The target was an XRE family transcriptional regulator from Alphaproteobacteria.

Target sequence: MLIPSRKCWRIMDKAITDLRAYDRAKVALETGDDELLPAEYVGRIIAGENPLRVWRDVRGMTQMALADASGVNRVQIANIESGIKAGSVATVKKLAEALNITVDELI

Starting minibinder sequence: QLDYRTLAVRVIRRGEGPDGAVVAIADADGDIILAFPARESNIRRAERELRRRGYPDDQVDAVIEYVRRRFDLRQ

Here is the predicted structure of the unmutated complex.
Amino acid sequence: MLIPSRKCWRIMDKAITDLRAYDRAKVALETGDDELLPAEYVGRIIAGENPLRVWRDVRGMTQMALADASGVNRVQIANIESGIKAGSVATVKKLAEALNITVDELI
Amino acid sequence: QLDYRTLAVRVIRRGEGPDGAVVAIADADGDIILAFPARESNIRRAERELRRRGYPDDQVDAVIEYVRRRFDLRQ
């Protein structure tokens, strides 16, 4: 039986947590690109805002900065964010890579 | 300080071995307060627990709906 670290024992007393899921989540967050998404941004996505705009705001990027980083034309980024266009798989992949997230975050 | 941003969430799909996808929910300090395999029964229990702890309903609703939308993307 694994005993949680001293720092985690208070959280475990008050949480419904699967210990293996906890360890996987902890490792994923500590190793780099996985990150928690604050509820305020989650709320924007749930309310219907395009995830591309939300994640761009999480990264603090303008549409032009994202265009430069991804190689996707700024006008196309604007059209995707406004819902005029869905974007091809290849385009969405370039955007996700520039934002350092997975493609499924943008769909 | 009134902090309506006390919850954060991540659906972790990396290493989709025998355990499948994992949901992590954290508080304002970034400490994981709930972690579980992404199954509907766990999501329901997590929702009840977050409400029982007094987290704002707006935050709980948003986080839980986000997890549900991401739960079956593979299907």

All structures and all effects of sequence changes were predicted by computation rather than measured.

## Variant 1

Ile32Asp + Arg69Gln changed a binder loop residue resting against target Tyr22, Ala25, Lys26 and Leu29, and a second-helix residue that touched target Ile46 and hydrogen-bonded to its backbone. With these changes, binding was predicted to be far poorer, and the starting design remained the running best. No reliable binding arrangement emerged. A carboxylate probably suited the largely nonpolar patch poorly, although neither change was tested alone.

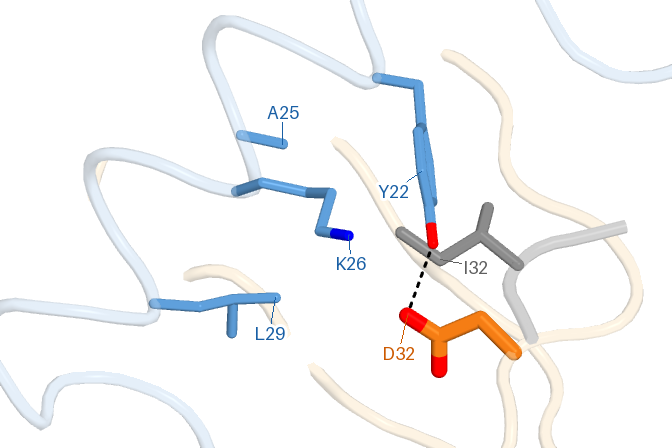
Ile32Asp is shown with the old side chain in gray, the new one in orange, and target Tyr22, Ala25, Lys26 and Leu29 in blue. The close-ups each come from a single predicted structure, whose polar contacts are dashed; the text goes by what most predictions agree on, which may be fewer bonds.

## Variant 2

In Ala35Asn + Arg53Met, the original third-strand alanine lay against target Ala21 and Tyr22 and shared a backbone hydrogen bond with Asp18; the first-helix arginine only grazed target Ile16. The pair was predicted to strongly destabilize binding and was dropped. The binder could not be placed with confidence, possibly because asparagine was too large for the alanine's site.

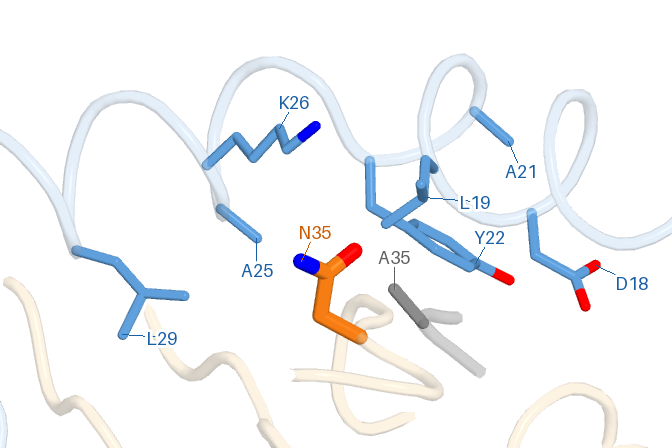
Ala35Asn is shown with target residues including Asp18, Ala21 and Tyr22.

## Variant 3

Leu2Pro + Ala28Leu + Arg70Lys altered two binder loop residues without consistent target contacts and a second-helix arginine that formed salt bridges with target Asp104 and Glu105. Relative to the running best, predicted affinity rose, and all three changes were carried forward. Lysine kept both salt bridges, while the loop residues still made no lasting contact. The contacts did not explain the gain.

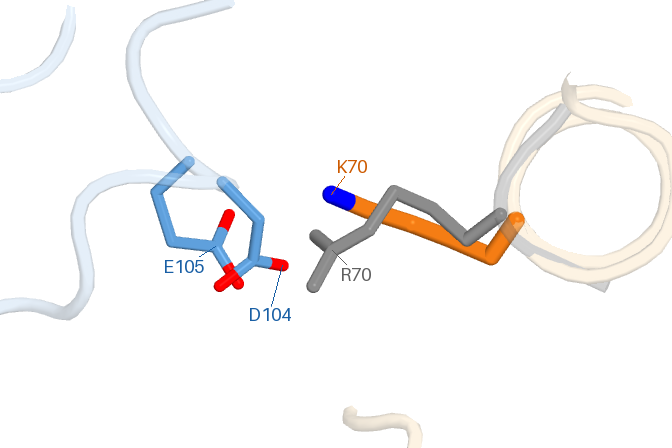
Arg70Lys is shown with target Asp104 and Glu105.

## Variant 4

Leu28Pro + Glu65Leu + Tyr66His changed a noncontacting loop residue and two second-helix residues. The glutamate had touched target Ile46; the tyrosine had covered target Leu37, Val42 and Ile46 and hydrogen-bonded to Glu105. According to the structural model, binding decreased sharply. Binder Leu65 still reached target Ile46, but the histidine retained only Val42. The smaller ring probably served this hydrophobic surface poorly, though the proline may also have contributed.

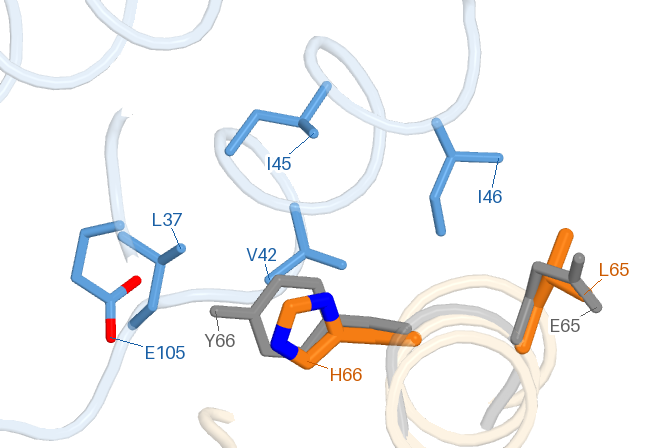
Tyr66His and Glu65Leu are shown with target Leu37, Val42, Ile45, Ile46 and Glu105.

## Variant 5

Gly15Trp + Gln59Tyr replaced a loop glycine whose backbone hydrogen-bonded to target Arg24 and a second-helix glutamine lying against target Ala39. The result was a loss of predicted affinity. Neither aromatic residue engaged the target consistently, suggesting that the added bulk displaced existing contacts without supplying new ones.

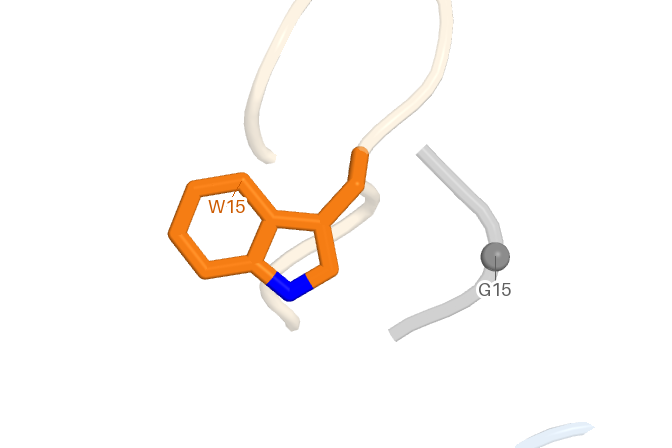
Gly15Trp is shown with the old binder overlaid on the new pose and no target residue near enough to draw.

## Variant 6

Ala35Leu + Glu49Tyr + Gln59His changed the alanine against target Ala21 and Tyr22, a first-helix glutamate then lacking stable contact, and the glutamine against target Ala39. Binding was expected to be much poorer with these changes, and no dependable pose was found. Together with Ala35Asn, this suggested little room at binder position 35, whether for polar or nonpolar groups, though both variants carried other changes.

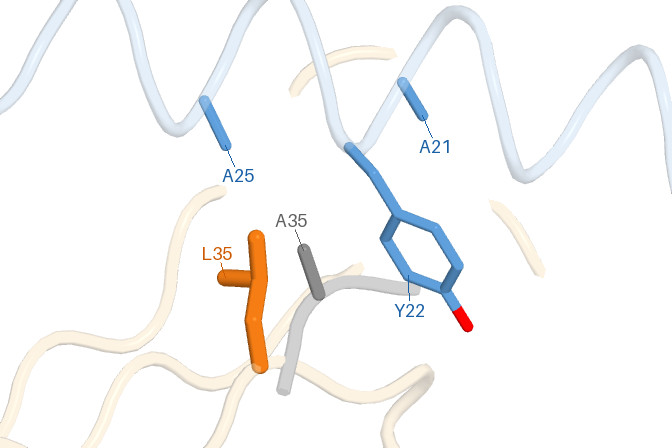
Ala35Leu is shown with target Ala21, Tyr22 and Ala25.

## Variant 7

Glu65Ala + Leu73Ala shortened the glutamate beside target Ile46 and a loop leucine with no regular target contact. The computed verdict was roughly neutral for binding, and the running best was retained. Binder Ala65 still touched target Ile46, while binder Tyr66 lost target Leu37. Neither original side chain appeared essential.

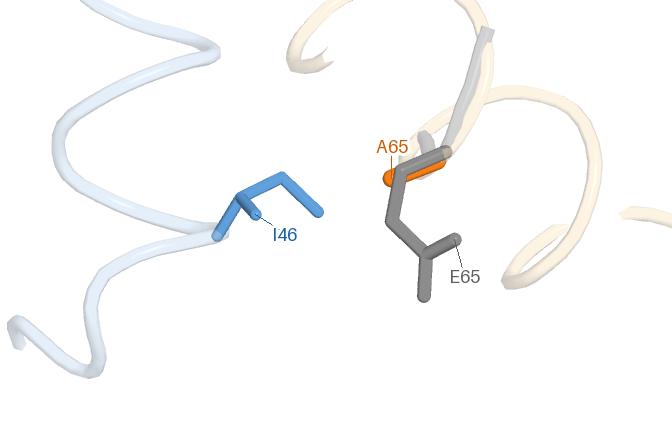
Glu65Ala is shown with target Ile46.

## Variant 8

Val63Ile + Asp72Arg changed a second-helix valine that only just reached target Ala39 and Val42, and a loop aspartate without a steady partner. Against the running best, the pair raised predicted affinity, and both changes were kept. Isoleucine settled against target Ala39, and binder Ala62 gained contact with target Val42. The extra carbon plausibly improved the nonpolar fit. The arginine made no stable contact, but its charge may also have mattered.

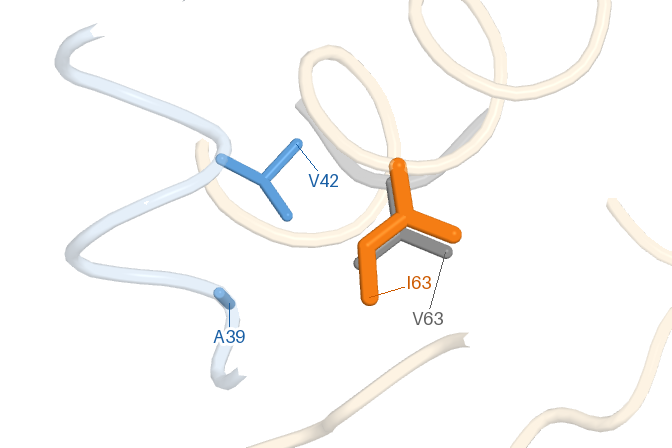
Val63Ile is shown with target Ala39 and Val42.

## Variant 9

Ala8Phe + Ala21Ile + Val22Ala changed a first-strand alanine against target Leu36, a loop alanine brushing target Arg24, and a second-strand valine against target Ala21 and Arg24. In the model, binding decreased greatly, and the binder's placement became uncertain. Crowding by phenylalanine beside the paired binder and target strands was one possible cause; loss of the valine's packing was another.

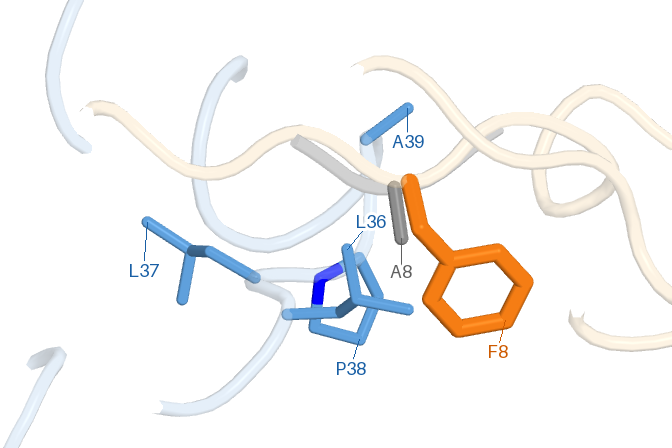
Ala8Phe is shown with target Leu36, Leu37, Pro38 and Ala39.

## Variant 10

Arg14His + Arg69Phe replaced a loop arginine salt-bridged to target Asp33 and the helix arginine against target Ile46. A large loss of predicted affinity followed. Histidine merely skimmed target Arg24, phenylalanine held no contact, and binder Gly20 and Val22 lost their interactions with target Arg24. Losing the salt bridge, the helix contact or both could have been responsible.

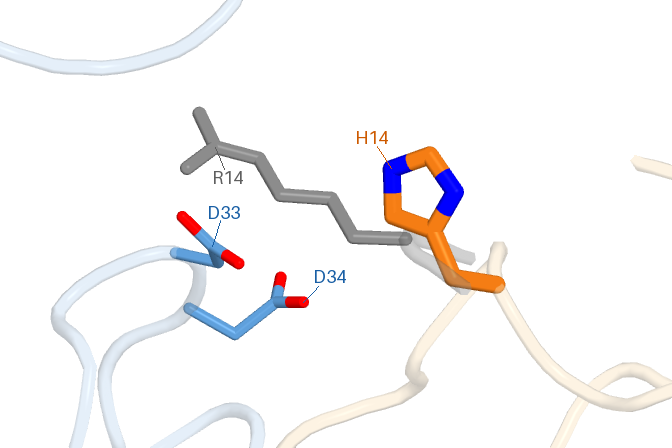
Arg14His is shown with target Asp33 and Asp34.

## Variant 11

Val9Met + Gly20Gln changed a first-strand valine paired through its backbone with target Leu37 and a loop glycine whose backbone bonded to target Arg24. With both changes made, binding was predicted to be poorer. Methionine kept the pairing and reached target Val42, but glutamine lost the glycine's hydrogen bond. Among other shifts, binder Ala8 lost its packing against target Leu36. These losses apparently outweighed the added contacts.

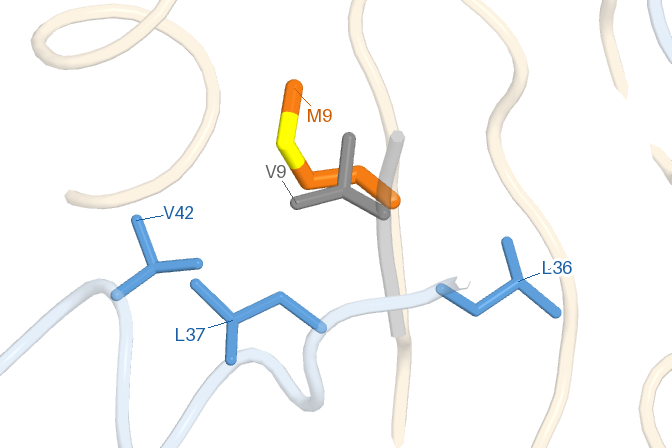
Val9Met is shown with target Leu36, Leu37 and Val42.

## Variant 12

Glu16Pro + Leu28Ala + Tyr66Trp changed a loop glutamate grazing target Arg24, a leucine now touching target Pro38, and the tyrosine bonded to target Glu105. The combination was computed to be strongly destabilizing for binding. Tryptophan preserved the tyrosine's packing against target Leu37, Val42 and Ile46 but lacked its hydrogen bond, and both loop contacts disappeared. As with Tyr66His, the missing hydroxyl was a plausible contributor.

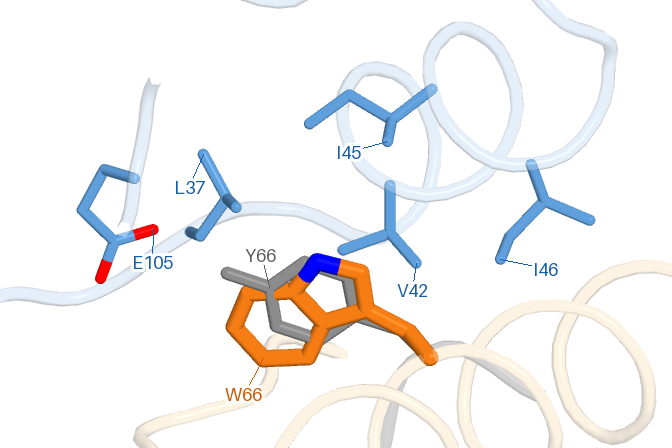
Tyr66Trp is shown with target Leu37, Val42, Ile45, Ile46 and Glu105.

## Variant 13

Arg14Lys + Ala24Ser changed the arginine paired with target Asp33 and a second-strand alanine in marginal contact with target Ala25 and Leu36. Predicted affinity fell below that of the running best. Lysine found no stable partner, serine remained marginal, and binder Arg10 lost its salt bridge to target Glu105. Positive charge alone did not preserve the Asp33 pairing, which may have required arginine's reach.

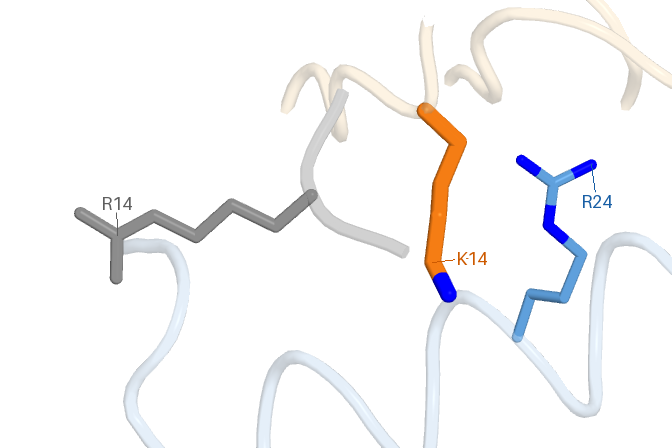
Arg14Lys is shown with target Arg24, the old binder overlaid on the new pose.

## Variant 14

Arg14Gln + Leu34Val + Lys70His replaced the same arginine, a third-strand leucine against target Ile16, and the lysine bridging target Asp104 and Glu105. The structural model indicated decreased binding. The glutamine's backbone bonded to target Arg24, valine no longer reached Ile16, and histidine scarcely met Glu105. Lost salt bridges and reduced packing were both likely causes.

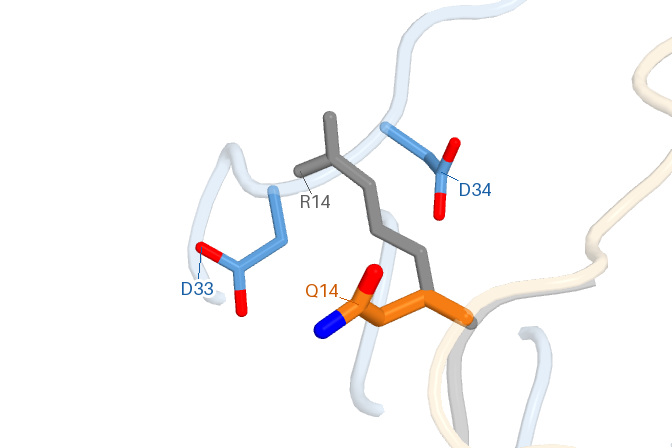
Arg14Gln is shown with target Asp33 and Asp34.

## Variant 15

Ala8Gly + Val22Ile changed the alanine against target Leu36 and the valine against target Ala21 and Arg24. The variant lost predicted affinity. Glycine made only glancing contacts, and isoleucine kept target Ala21 but not Arg24. Taken with Ala8Phe, this suggested that a methyl group suited binder position 8, although position 22 changed in both variants.

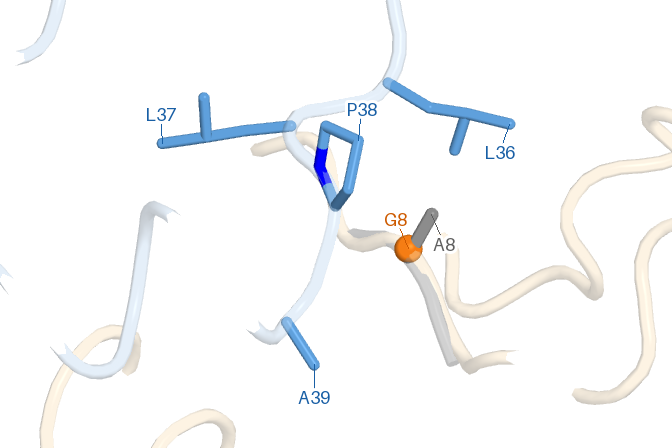
Ala8Gly is shown with target Leu36, Leu37, Pro38 and Ala39.

## Variant 16

Leu28Ile + Lys70Leu changed the leucine on target Pro38 and the lysine that bridged target Asp104 and Glu105 and bonded to the Asp104 backbone. Binding was expected to be weaker with this pair. Isoleucine lost the Pro38 contact, and the new leucine hardly reached either acid. As with Lys70His, the result was consistent with a need for positive charge there.

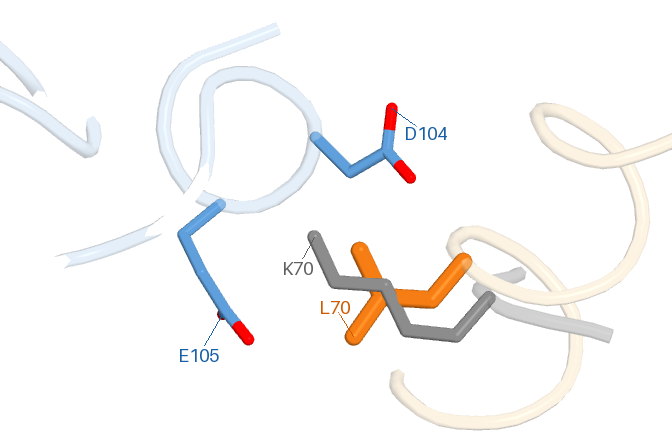
Lys70Leu is shown with target Asp104 and Glu105.

## Variant 17

Glu16Lys + Arg69Glu reversed the charges of residues that had brushed target Arg24 and rested on target Ile46, respectively. The predicted verdict was severe destabilization of binding. Lysine made no lasting contact, and glutamate only grazed Ile46. Glutamine, phenylalanine and glutamate at binder position 69 had all accompanied large losses, suggesting that arginine's long, cationic side chain mattered, though none was tested alone.

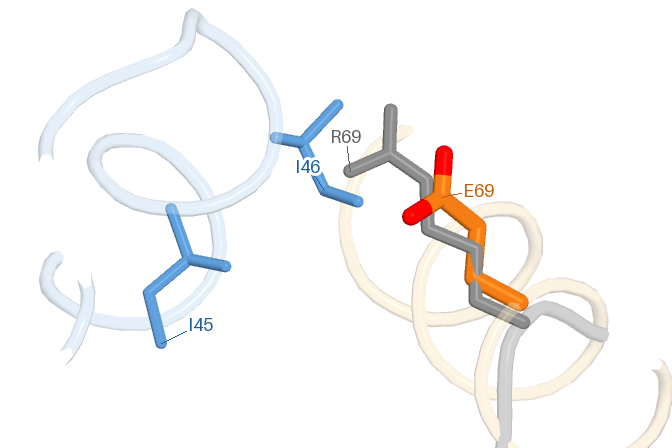
Arg69Glu is shown with target Ile45 and Ile46.

## Variant 18

Ile12Lys + Leu34Ile changed a first-strand isoleucine against target Ala25, Ala28 and Asp34, and the leucine against target Ile16. Compared with the running best, predicted affinity increased, and both changes were adopted. Binder Ile34 retained target Ile16, while lysine lightly touched target Asp33, Asp34 and Thr102. Binder Val11 gained packing and a backbone hydrogen bond with target Glu35, and binder Arg10 exchanged target Glu35, Leu36 and Glu105 for Ala25. The benefit may have come from longer strand pairing, with lysine suiting its acidic surroundings.

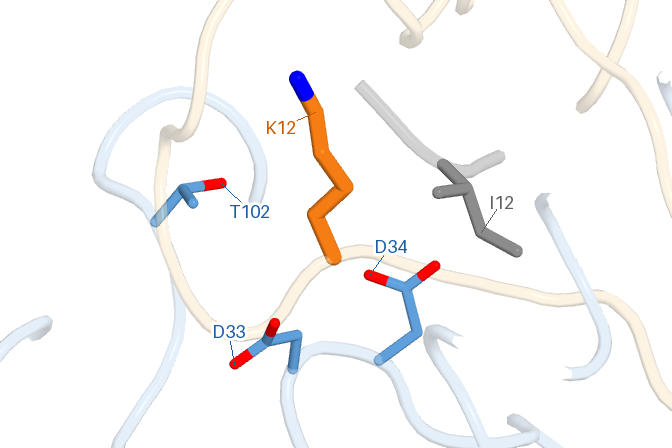
Ile12Lys is shown with target Asp33, Asp34 and Thr102, the old binder overlaid on the new pose.

## Variant 19

Lys12Ile + Gly20Asn reverted the lysine near target Asp33, Asp34 and Thr102 and replaced a loop glycine that no longer contacted the target steadily. According to the model, binding decreased. The pose shifted, isoleucine regained its earlier contacts, and the asparagine's backbone bonded to target Arg24. Binder Val11 lost its pairing with target Glu35, supporting the inference that this pairing was useful, although a cost from replacing glycine remained possible.

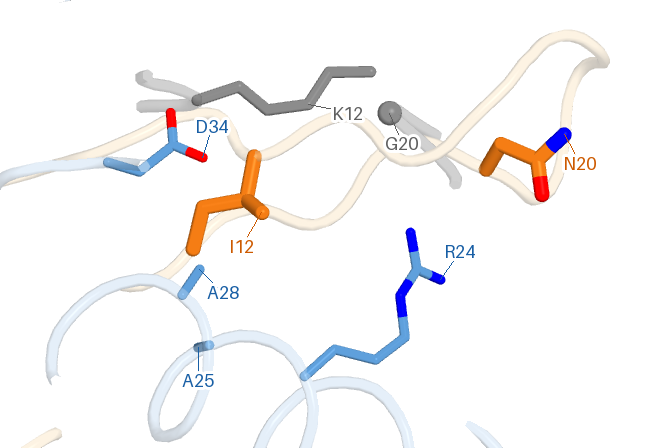
Lys12Ile and Gly20Asn are shown with target Arg24, Ala25, Ala28 and Asp34, the old binder overlaid on the new pose.

## Final design and target preferences

The overall best was variant 18, which carried Leu2Pro + Ile12Lys + Ala28Leu + Leu34Ile + Val63Ile + Arg70Lys + Asp72Arg. Its predicted binding was far better than that of the starting design, and its interface was modelled with confidence.

Final sequence: QPDYRTLAVRVKRRGEGPDGAVVAIADLDGDIIIAFPARESNIRRAERELRRRGYPDDQVDAIIEYVRRKFRLRQ

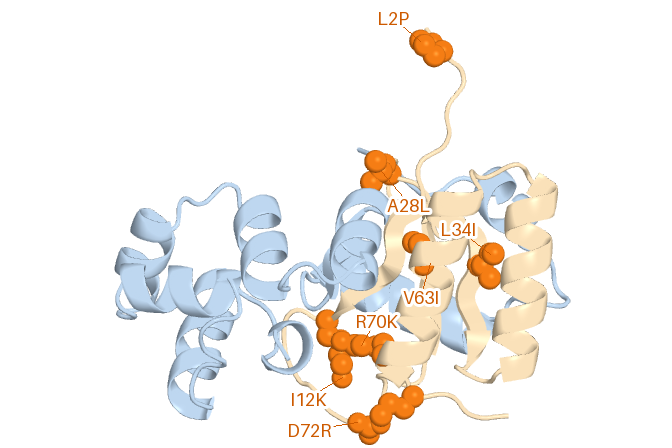
The final complex is shown with the target in pale blue, the binder in pale orange, and side chains differing from the start as orange spheres.

Because changes were always combined, preferences at single positions remained inferences. The predictions favored extended backbone pairing, with binder Leu7, Val9, Val11 and Arg13 bonded to target Ala39, Leu37, Glu35 and Asp33. Alanine at binder position 8 and lysine at 12 suited this strand.

They also favored closely fitted nonpolar contacts. Binder Val22, Ile32 and a small Ala35 covered the target helix from Ala21 to Leu29, and binder Ile34 met target Ile16. Binder Gln59, Ala62, Ile63, Tyr66 and Arg69 covered target Ala39, Val42 and Ile46, with the tyrosine also bonding to target Glu105. Acidic patches were best matched by long basic side chains: binder Arg10, Arg13 and Arg14 against target Asp34, Glu35 and Asp33, and binder Lys70 against target Asp104 and Glu105.

Binder positions 65 and 73 tolerated alanine. The predictions disfavored variants that enlarged binder Ala35, put an acid at position 32, or replaced Ala8, Arg14, Tyr66, Arg69 or the loop glycines at 15 and 20, as well as those that removed the positive charge at position 70.